# Mutations in a nanobody modelled against a Bacteroidota DUF4625 protein

The starting design is a nanobody (VHH) modelled against a strand surface and adjoining loop of a DUF4625 domain-containing protein from a Bacteroidota bacterium. All structures and outcomes here are computed, and none has been checked by experiment. Residues are numbered sequentially along each chain, not by an antibody scheme.

Target: MKKFIPLISILTIIAFSCAKDQKATIRFCDFISLNEPCIGESTEFPVKSKVWVLLKLNTPSNGETITGNLYALNGNKKVFIGAQDFKLDPGESYAIDYMVFNDRGEFMVEFINEEGNSLVKKRIKIL

Starting design: DVQLQASGGGSVQAGGSLRLSCVASQNLPVYAFLGWYRQVPGSQRERVALIRLGKPSYAGSVEGRFTISRDNAKNSIYLQMNNLKPEDSAVYYCRAKADNEYWGQGTQVTVSS

A model of the two together, with the target as the first chain:
């Protein structure tokens, strides 16, 4: 006499959550300093203020060019404003620049690799 | 949904020229990465040329011989291939990448000695 009790457990389904792994991070700052690299970190800034943008790669650069795209967000529409390229030397993990927004509203910054694939994106609100 | 239609392949003798065309079924964003890739059987698909915001870039093996261009009014990109060599023989695919990624069906280029 055999008893196959299956495991309930089954199942689990251990769901693998396919968590989306970000390959980089963006921080928006009032200032950048040697001892505290992102002072006044926020996602909301006054119009016409200088906003520092800090990109950190999770894996150091291999020398590829990274493109930063800026969009305005109007409801569900994404309106391209401009782009800037950054070339990091091999082994570097950071890129830093600043932006000044002349108009109030919601915007998105996106960093993209040489193949056009998104590394990271983050919204910013200008008051 | 965007569809890409590639054309212009064919057979040519070494030293000859061909012009590939790729037409998109809808407008593509101005910031899209557009380009040409090629593949021979048994190998990985390799990048040949890209254009983004008017800035072209090329694989080293084709630089100086190939020229990529974009015509926004016709939703098209082109690859002018000059001084063709037998090692340029491959299926050429166009690609468009912005929010989504689209591939053309490919067009065969054959360069004989």

On the target's strands, the binder's Val30 and Tyr31 (CDR1) and Leu53 (CDR2) gather around Phe80, with Tyr31 also touching Tyr71. Binder Arg52 (CDR2) lies against target Thr67 and forms a salt bridge with Asp85, while binder Asp99 (CDR3) pairs with target Lys78. Binder Phe33 (CDR1) covers target Ile112 and loop residues Glu114, Glu115 and Gly116. Glu115 also receives a hydrogen bond from the binder's framework Tyr37, a salt bridge from framework Arg47 and, at its backbone, a hydrogen bond from Arg95 (CDR3). Binder Lys97 (CDR3) rests on target Gly116 and Asn117.

Each candidate is made from, and compared with, the best design so far. Mutations always refer to the binder.

(1) Phe33→Tyr/Arg52→Tyr scores below the starting design. The candidate has no reliable pose, so its contacts cannot be read. Tyr33 adds a hydroxyl to the ring that covered target Ile112 and the loop, and Tyr52 removes the charge that paired with target Asp85. Either could be responsible.

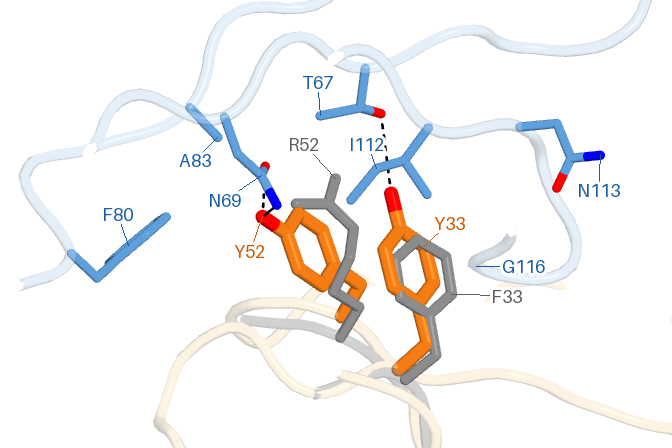
Phe33→Tyr/Arg52→Tyr near target Thr67, Phe80 and Ile112, with old side chains in gray, new ones in orange and target residues in blue. Each close-up shows one of several predicted models, with close polar atoms joined by dashes; some don't hold up in repeat predictions, and the text doesn't count them.

(2) With Tyr31→Arg/Phe33→Met, the modelled interface deteriorates. Both CDR1 rings give way to flexible chains, one of them charged, and the placement becomes uncertain. Lost aromatic packing against target Tyr71 and Phe80 or against the loop may matter, but the effects cannot be separated.

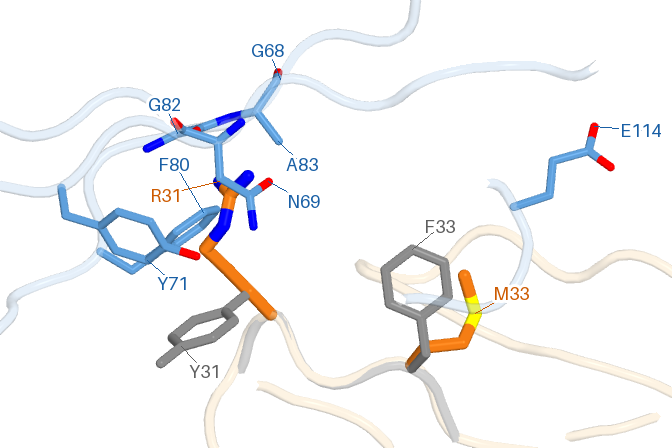
Tyr31→Arg/Phe33→Met laid onto the earlier design's pose, near target Tyr71, Phe80 and Glu114.

(3) Leu53→Gly scores below the starting design. Leucine provided a hydrophobic contact with target Phe80, whereas glycine has no side chain and may also loosen CDR2. No dependable pose is available to test either explanation.

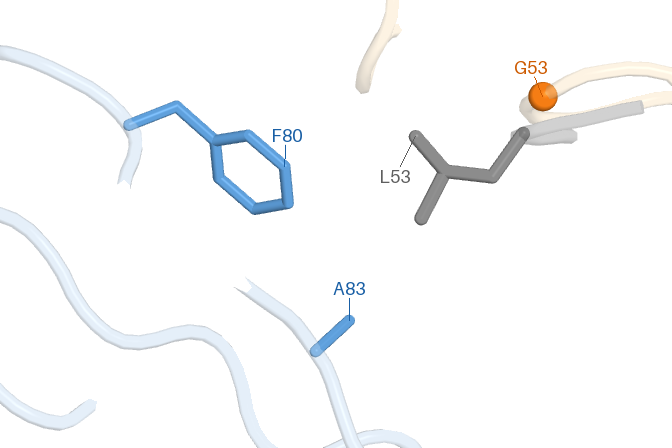
Leu53→Gly beside target Phe80 and Ala83.

(4) The modelled interface deteriorates with Tyr31→Phe. Only a hydroxyl is removed, and the ring that met target Tyr71 and Phe80 remains, yet the pose is no longer well defined. The original contacts do not explain this sensitivity.

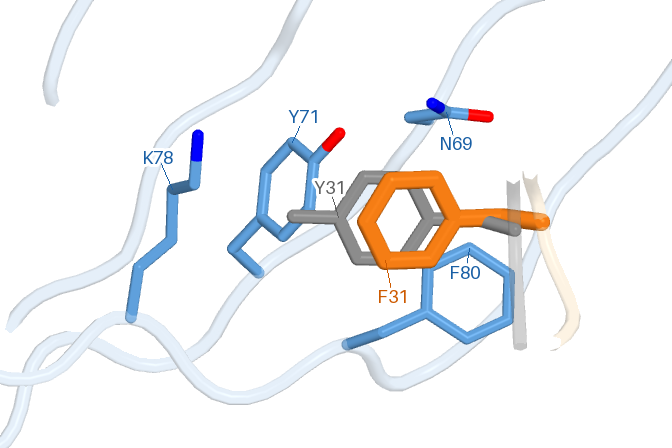
Tyr31→Phe near target Tyr71, Lys78 and Phe80.

(5) Lys97→His/Asp99→Ser, in CDR3, scores below the starting design. Histidine has less reach than the lysine that lay along target Gly116 and Asn117, and serine cannot form a salt bridge with target Lys78. The candidate is not placed with confidence, and neither mutation can be singled out.

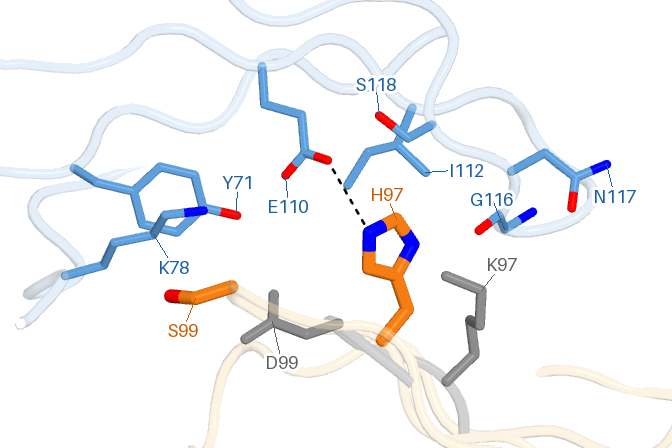
Lys97→His/Asp99→Ser near target Lys78, Gly116 and Asn117.

(6) Val30→Glu/Tyr31→Asn also makes the modelled interface deteriorate. Residues that packed against target Phe80 become charged or polar, plausibly a poor match for an aromatic surface. The uncertain pose leaves that explanation tentative.

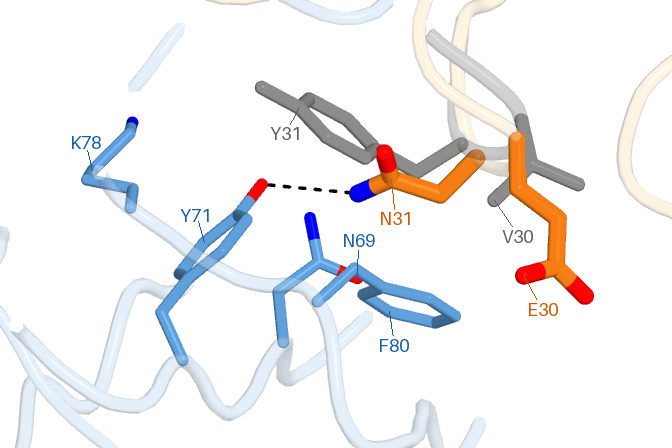
Val30→Glu/Tyr31→Asn near target Tyr71 and Phe80.

(7) Asn100→Ser scores level with the starting design, which is retained. This CDR3 asparagine has no persistent target contact, so a small polar replacement might be expected to matter little. The candidate's own pose is nevertheless uncertain.

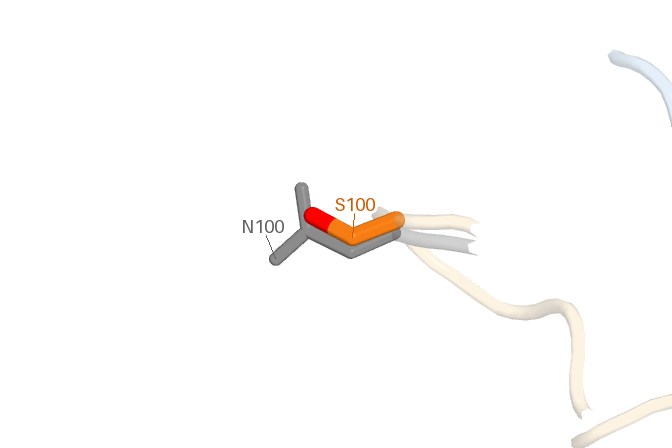
Asn100→Ser, with no target residue close enough to be drawn.

(8) With Phe33→Val, the modelled interface improves greatly, and the candidate becomes the best design so far. Valine keeps the packing against target Glu115 and Gly116 but gives up Ile112 and Glu114. Elsewhere, binder Arg47 gains a salt bridge with target Glu64, and binder Leu50 (CDR2) now packs against Glu115. The smaller side chain probably lets the target loop settle against the surrounding binder residues, outweighing the direct contacts lost.

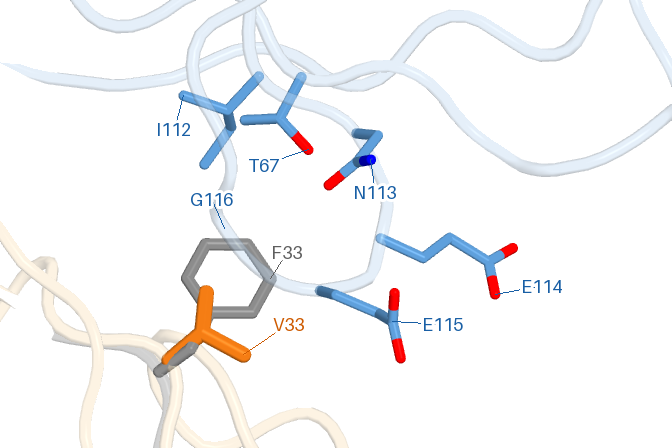
Phe33→Val beside target Ile112, Glu114, Glu115 and Gly116.

(9) Asp99→Ser, added to the Val33 design, scores below it. Serine still reaches target Lys78, but a hydrogen bond replaces the salt bridge. This suggests that the negative charge is useful here and that a neutral hydroxyl only partly replaces it.

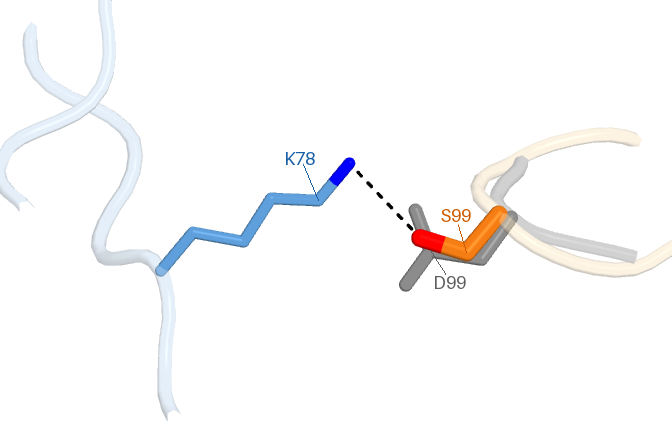
Asp99→Ser opposite target Lys78.

(10) Leu50→Lys makes the modelled interface deteriorate sharply. Leucine packed against target Glu115, whereas lysine lies against Glu114 without forming a salt bridge. Binder Arg47 loses its pairing with target Glu64, and the gains, binder Arg95 pairing with Glu115 and Lys97 touching Asn117, do not compensate. Despite the acidic neighbours, position 50 seems better suited to nonpolar packing, perhaps because another positive charge near Arg47 disturbs the arrangement.

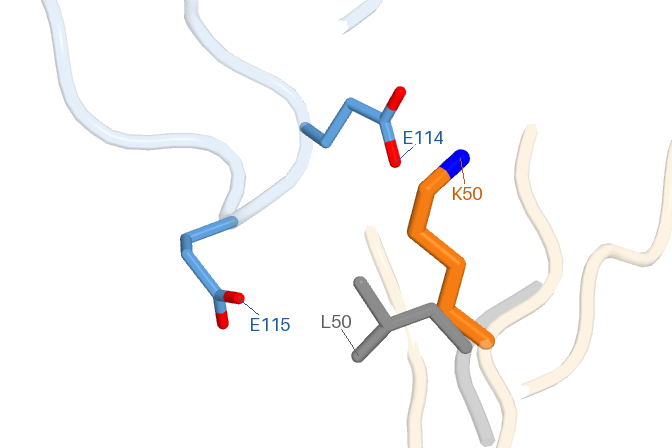
Leu50→Lys beside target Glu114 and Glu115.

(11) Arg52→Asn scores above the Val33 design and is carried forward. In that design, arginine both packs against and hydrogen-bonds to target Thr67, and pairs with Asp85. Asparagine keeps only the hydrogen bond, so the contacts alone do not explain the gain. A compact amide may fit more easily, while binder Lys55 (CDR2) supplies a salt bridge to Asp85 in the new design.

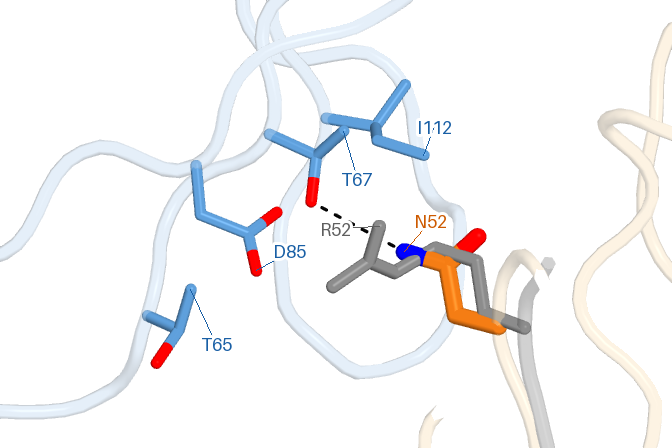
Arg52→Asn near target Thr65, Thr67 and Asp85.

(12) Lys55→Arg leaves the modelled interface essentially unchanged in quality and is not kept. Arginine preserves the salt bridge with target Asp85 and adds packing against Thr65. In this setting, either basic side chain appears adequate.

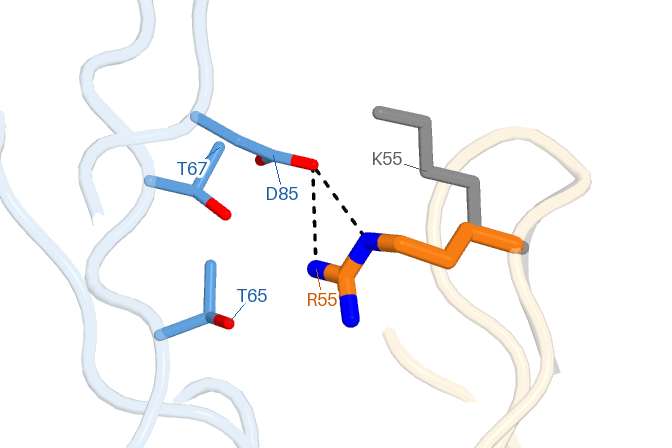
Lys55→Arg near target Thr65, Thr67 and Asp85.

(13) With Leu53→Arg/Lys55→Arg, the modelled interface improves, and both mutations join Val33 and Asn52 in the best design so far. Position 53 exchanges its contact with target Phe80 for packing against Ala83 and a salt bridge with Asp85. Arg55 keeps the pairing with Asp85, touches Thr65 and also pairs with Glu114. Since Lys55→Arg alone was neutral, the gain appears to require Arg53, possibly in cooperation with Arg55. Their broad, positive guanidinium groups suit this acidic patch.

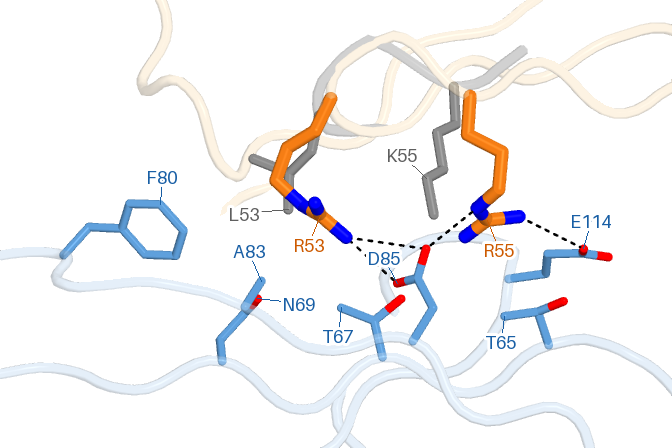
Leu53→Arg/Lys55→Arg near target Thr65, Phe80, Ala83, Asp85 and Glu114.

(14) Val33→Gln scores far below the best design so far. Glutamine still packs against target Glu115 and Gly116 and adds a hydrogen bond to the backbone of Glu114. However, binder Tyr37 loses its hydrogen bond to Glu115, and binder Arg95 loses one to target Asn117. The longer side chain probably shifts the loop away from these partners.

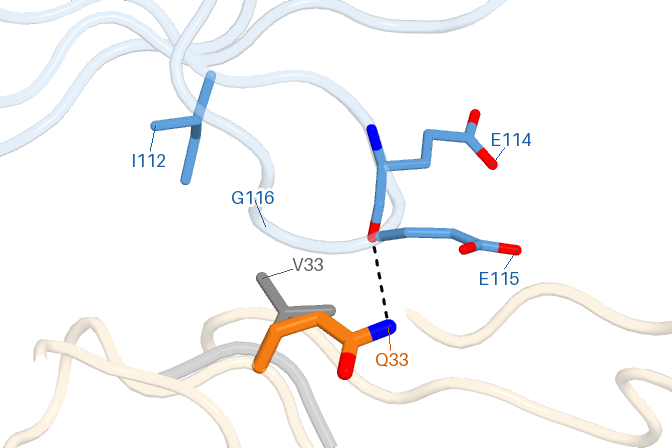
Val33→Gln beside target Glu114, Glu115 and Gly116.

(15) The modelled interface deteriorates sharply with Asn52→Asp. The hydrogen bond to target Thr67 gives way to a marginal contact, and binder Arg55 no longer packs against target Thr65. Aspartate is similar in size to asparagine, but it lacks the amide donor and brings negative charge toward an acidic surface. Either difference could account for the result.

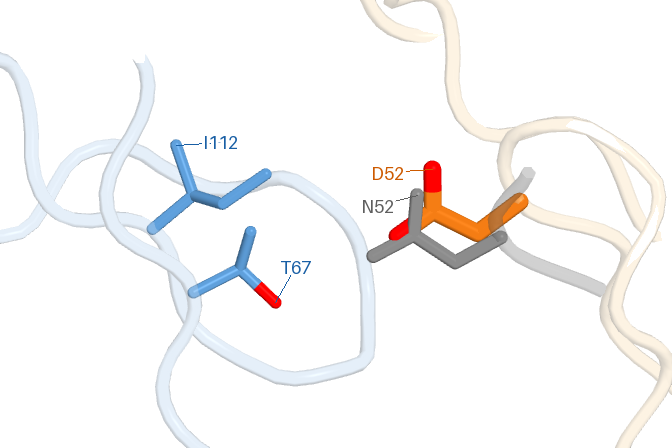
Asn52→Asp near target Thr67 and Ile112.

(16) Tyr31→Ala scores about the same as the best design so far and is not adopted. Alanine still touches target Phe80 but no longer reaches Tyr71, and binder Arg47 loses its salt bridge with target Glu115. The ring thus seems dispensable here, although even removing its hydroxyl harmed the starting design. The intervening mutations may have made the interface less dependent on this position.

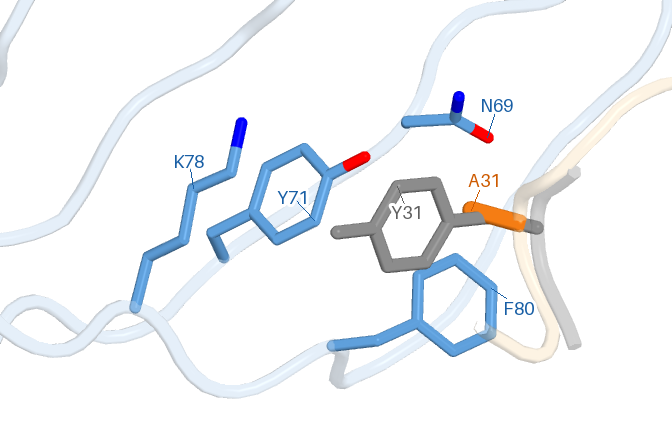
Tyr31→Ala near target Tyr71 and Phe80.

(17) Arg53→Tyr scores below the best design so far. Tyrosine keeps the contact with target Ala83 and packs against Phe80, but the salt bridge with Asp85 disappears, as does that between binder Arg47 and target Glu115. Together with the leucine and glycine results, this suggests that packing at position 53 is useful but that charge pairing is worth more.

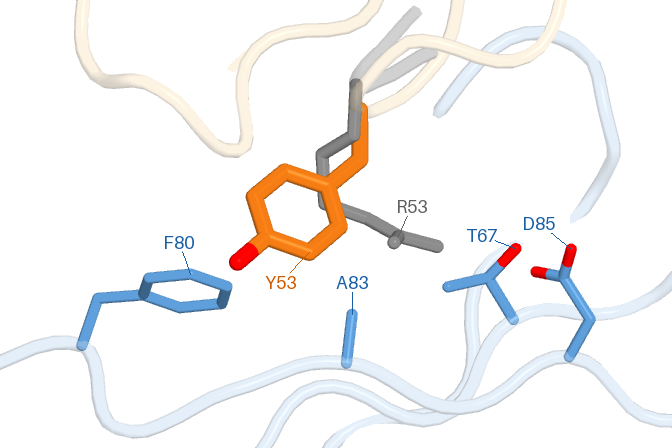
Arg53→Tyr near target Phe80, Ala83 and Asp85.

(18) With Val33→Phe, which restores the original residue, the modelled interface deteriorates sharply. The ring again spans target Ile112, Glu114, Glu115 and Gly116, but binder Tyr37 loses its packing against Glu115, and binder Asn52 its hydrogen bond to Thr67. As with glutamine, a larger residue seems to gain local contacts at its neighbours' expense.

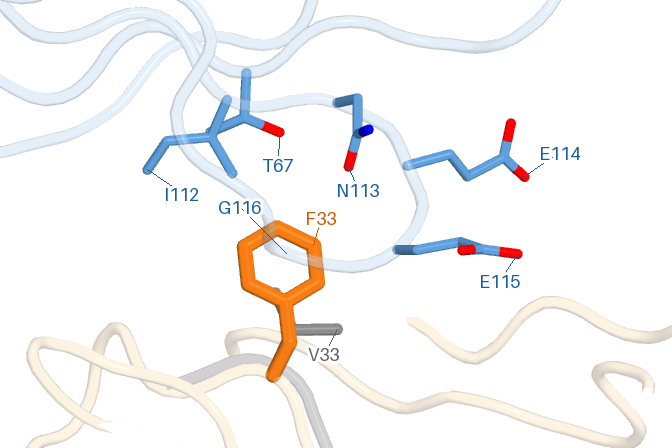
Val33→Phe beside target Thr67, Ile112, Glu114, Glu115 and Gly116.

The best design overall is candidate 13, carrying Phe33→Val/Arg52→Asn/Leu53→Arg/Lys55→Arg. It scores far above the starting design, and its interface is predicted with confidence.

Final design: DVQLQASGGGSVQAGGSLRLSCVASQNLPVYAVLGWYRQVPGSQRERVALINRGRPSYAGSVEGRFTISRDNAKNSIYLQMNNLKPEDSAVYYCRAKADNEYWGQGTQVTVSS

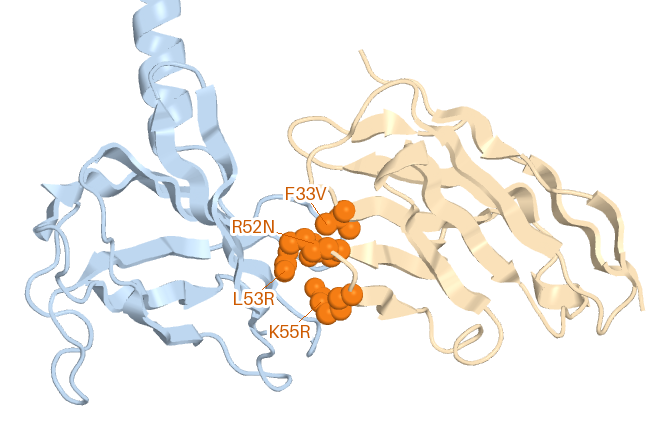
The final complex, with the target in pale blue, the binder in pale orange and the side chains that differ from the start as orange spheres.

The predictions favor a binder that leaves room for the target's Glu114–Asn117 loop. A small hydrophobic residue at binder position 33, here valine, is preferred to phenylalanine or glutamine. Around it, binder Tyr37, Arg47, Leu50 and Arg95 hold target Glu115, with Arg47 also reaching Glu64, and Arg95 and Lys97 meeting Asn117. Position 50 does much better with leucine than with lysine.

In CDR2, the predictions favor a compact neutral amide at position 52 to hydrogen-bond with target Thr67, and arginines at 53 and 55 facing target Asp85, with Arg55 also reaching Glu114. In CDR3, they favor an acidic residue at 99 opposite target Lys78. Binder Val30 and Tyr31 cover target Phe80, although alanine is tolerated at 31 in the final design. The changes to avoid, according to the models, are bulk at 33, positive charge at 50, negative charge at 52, and loss of the charge at 53 or 99.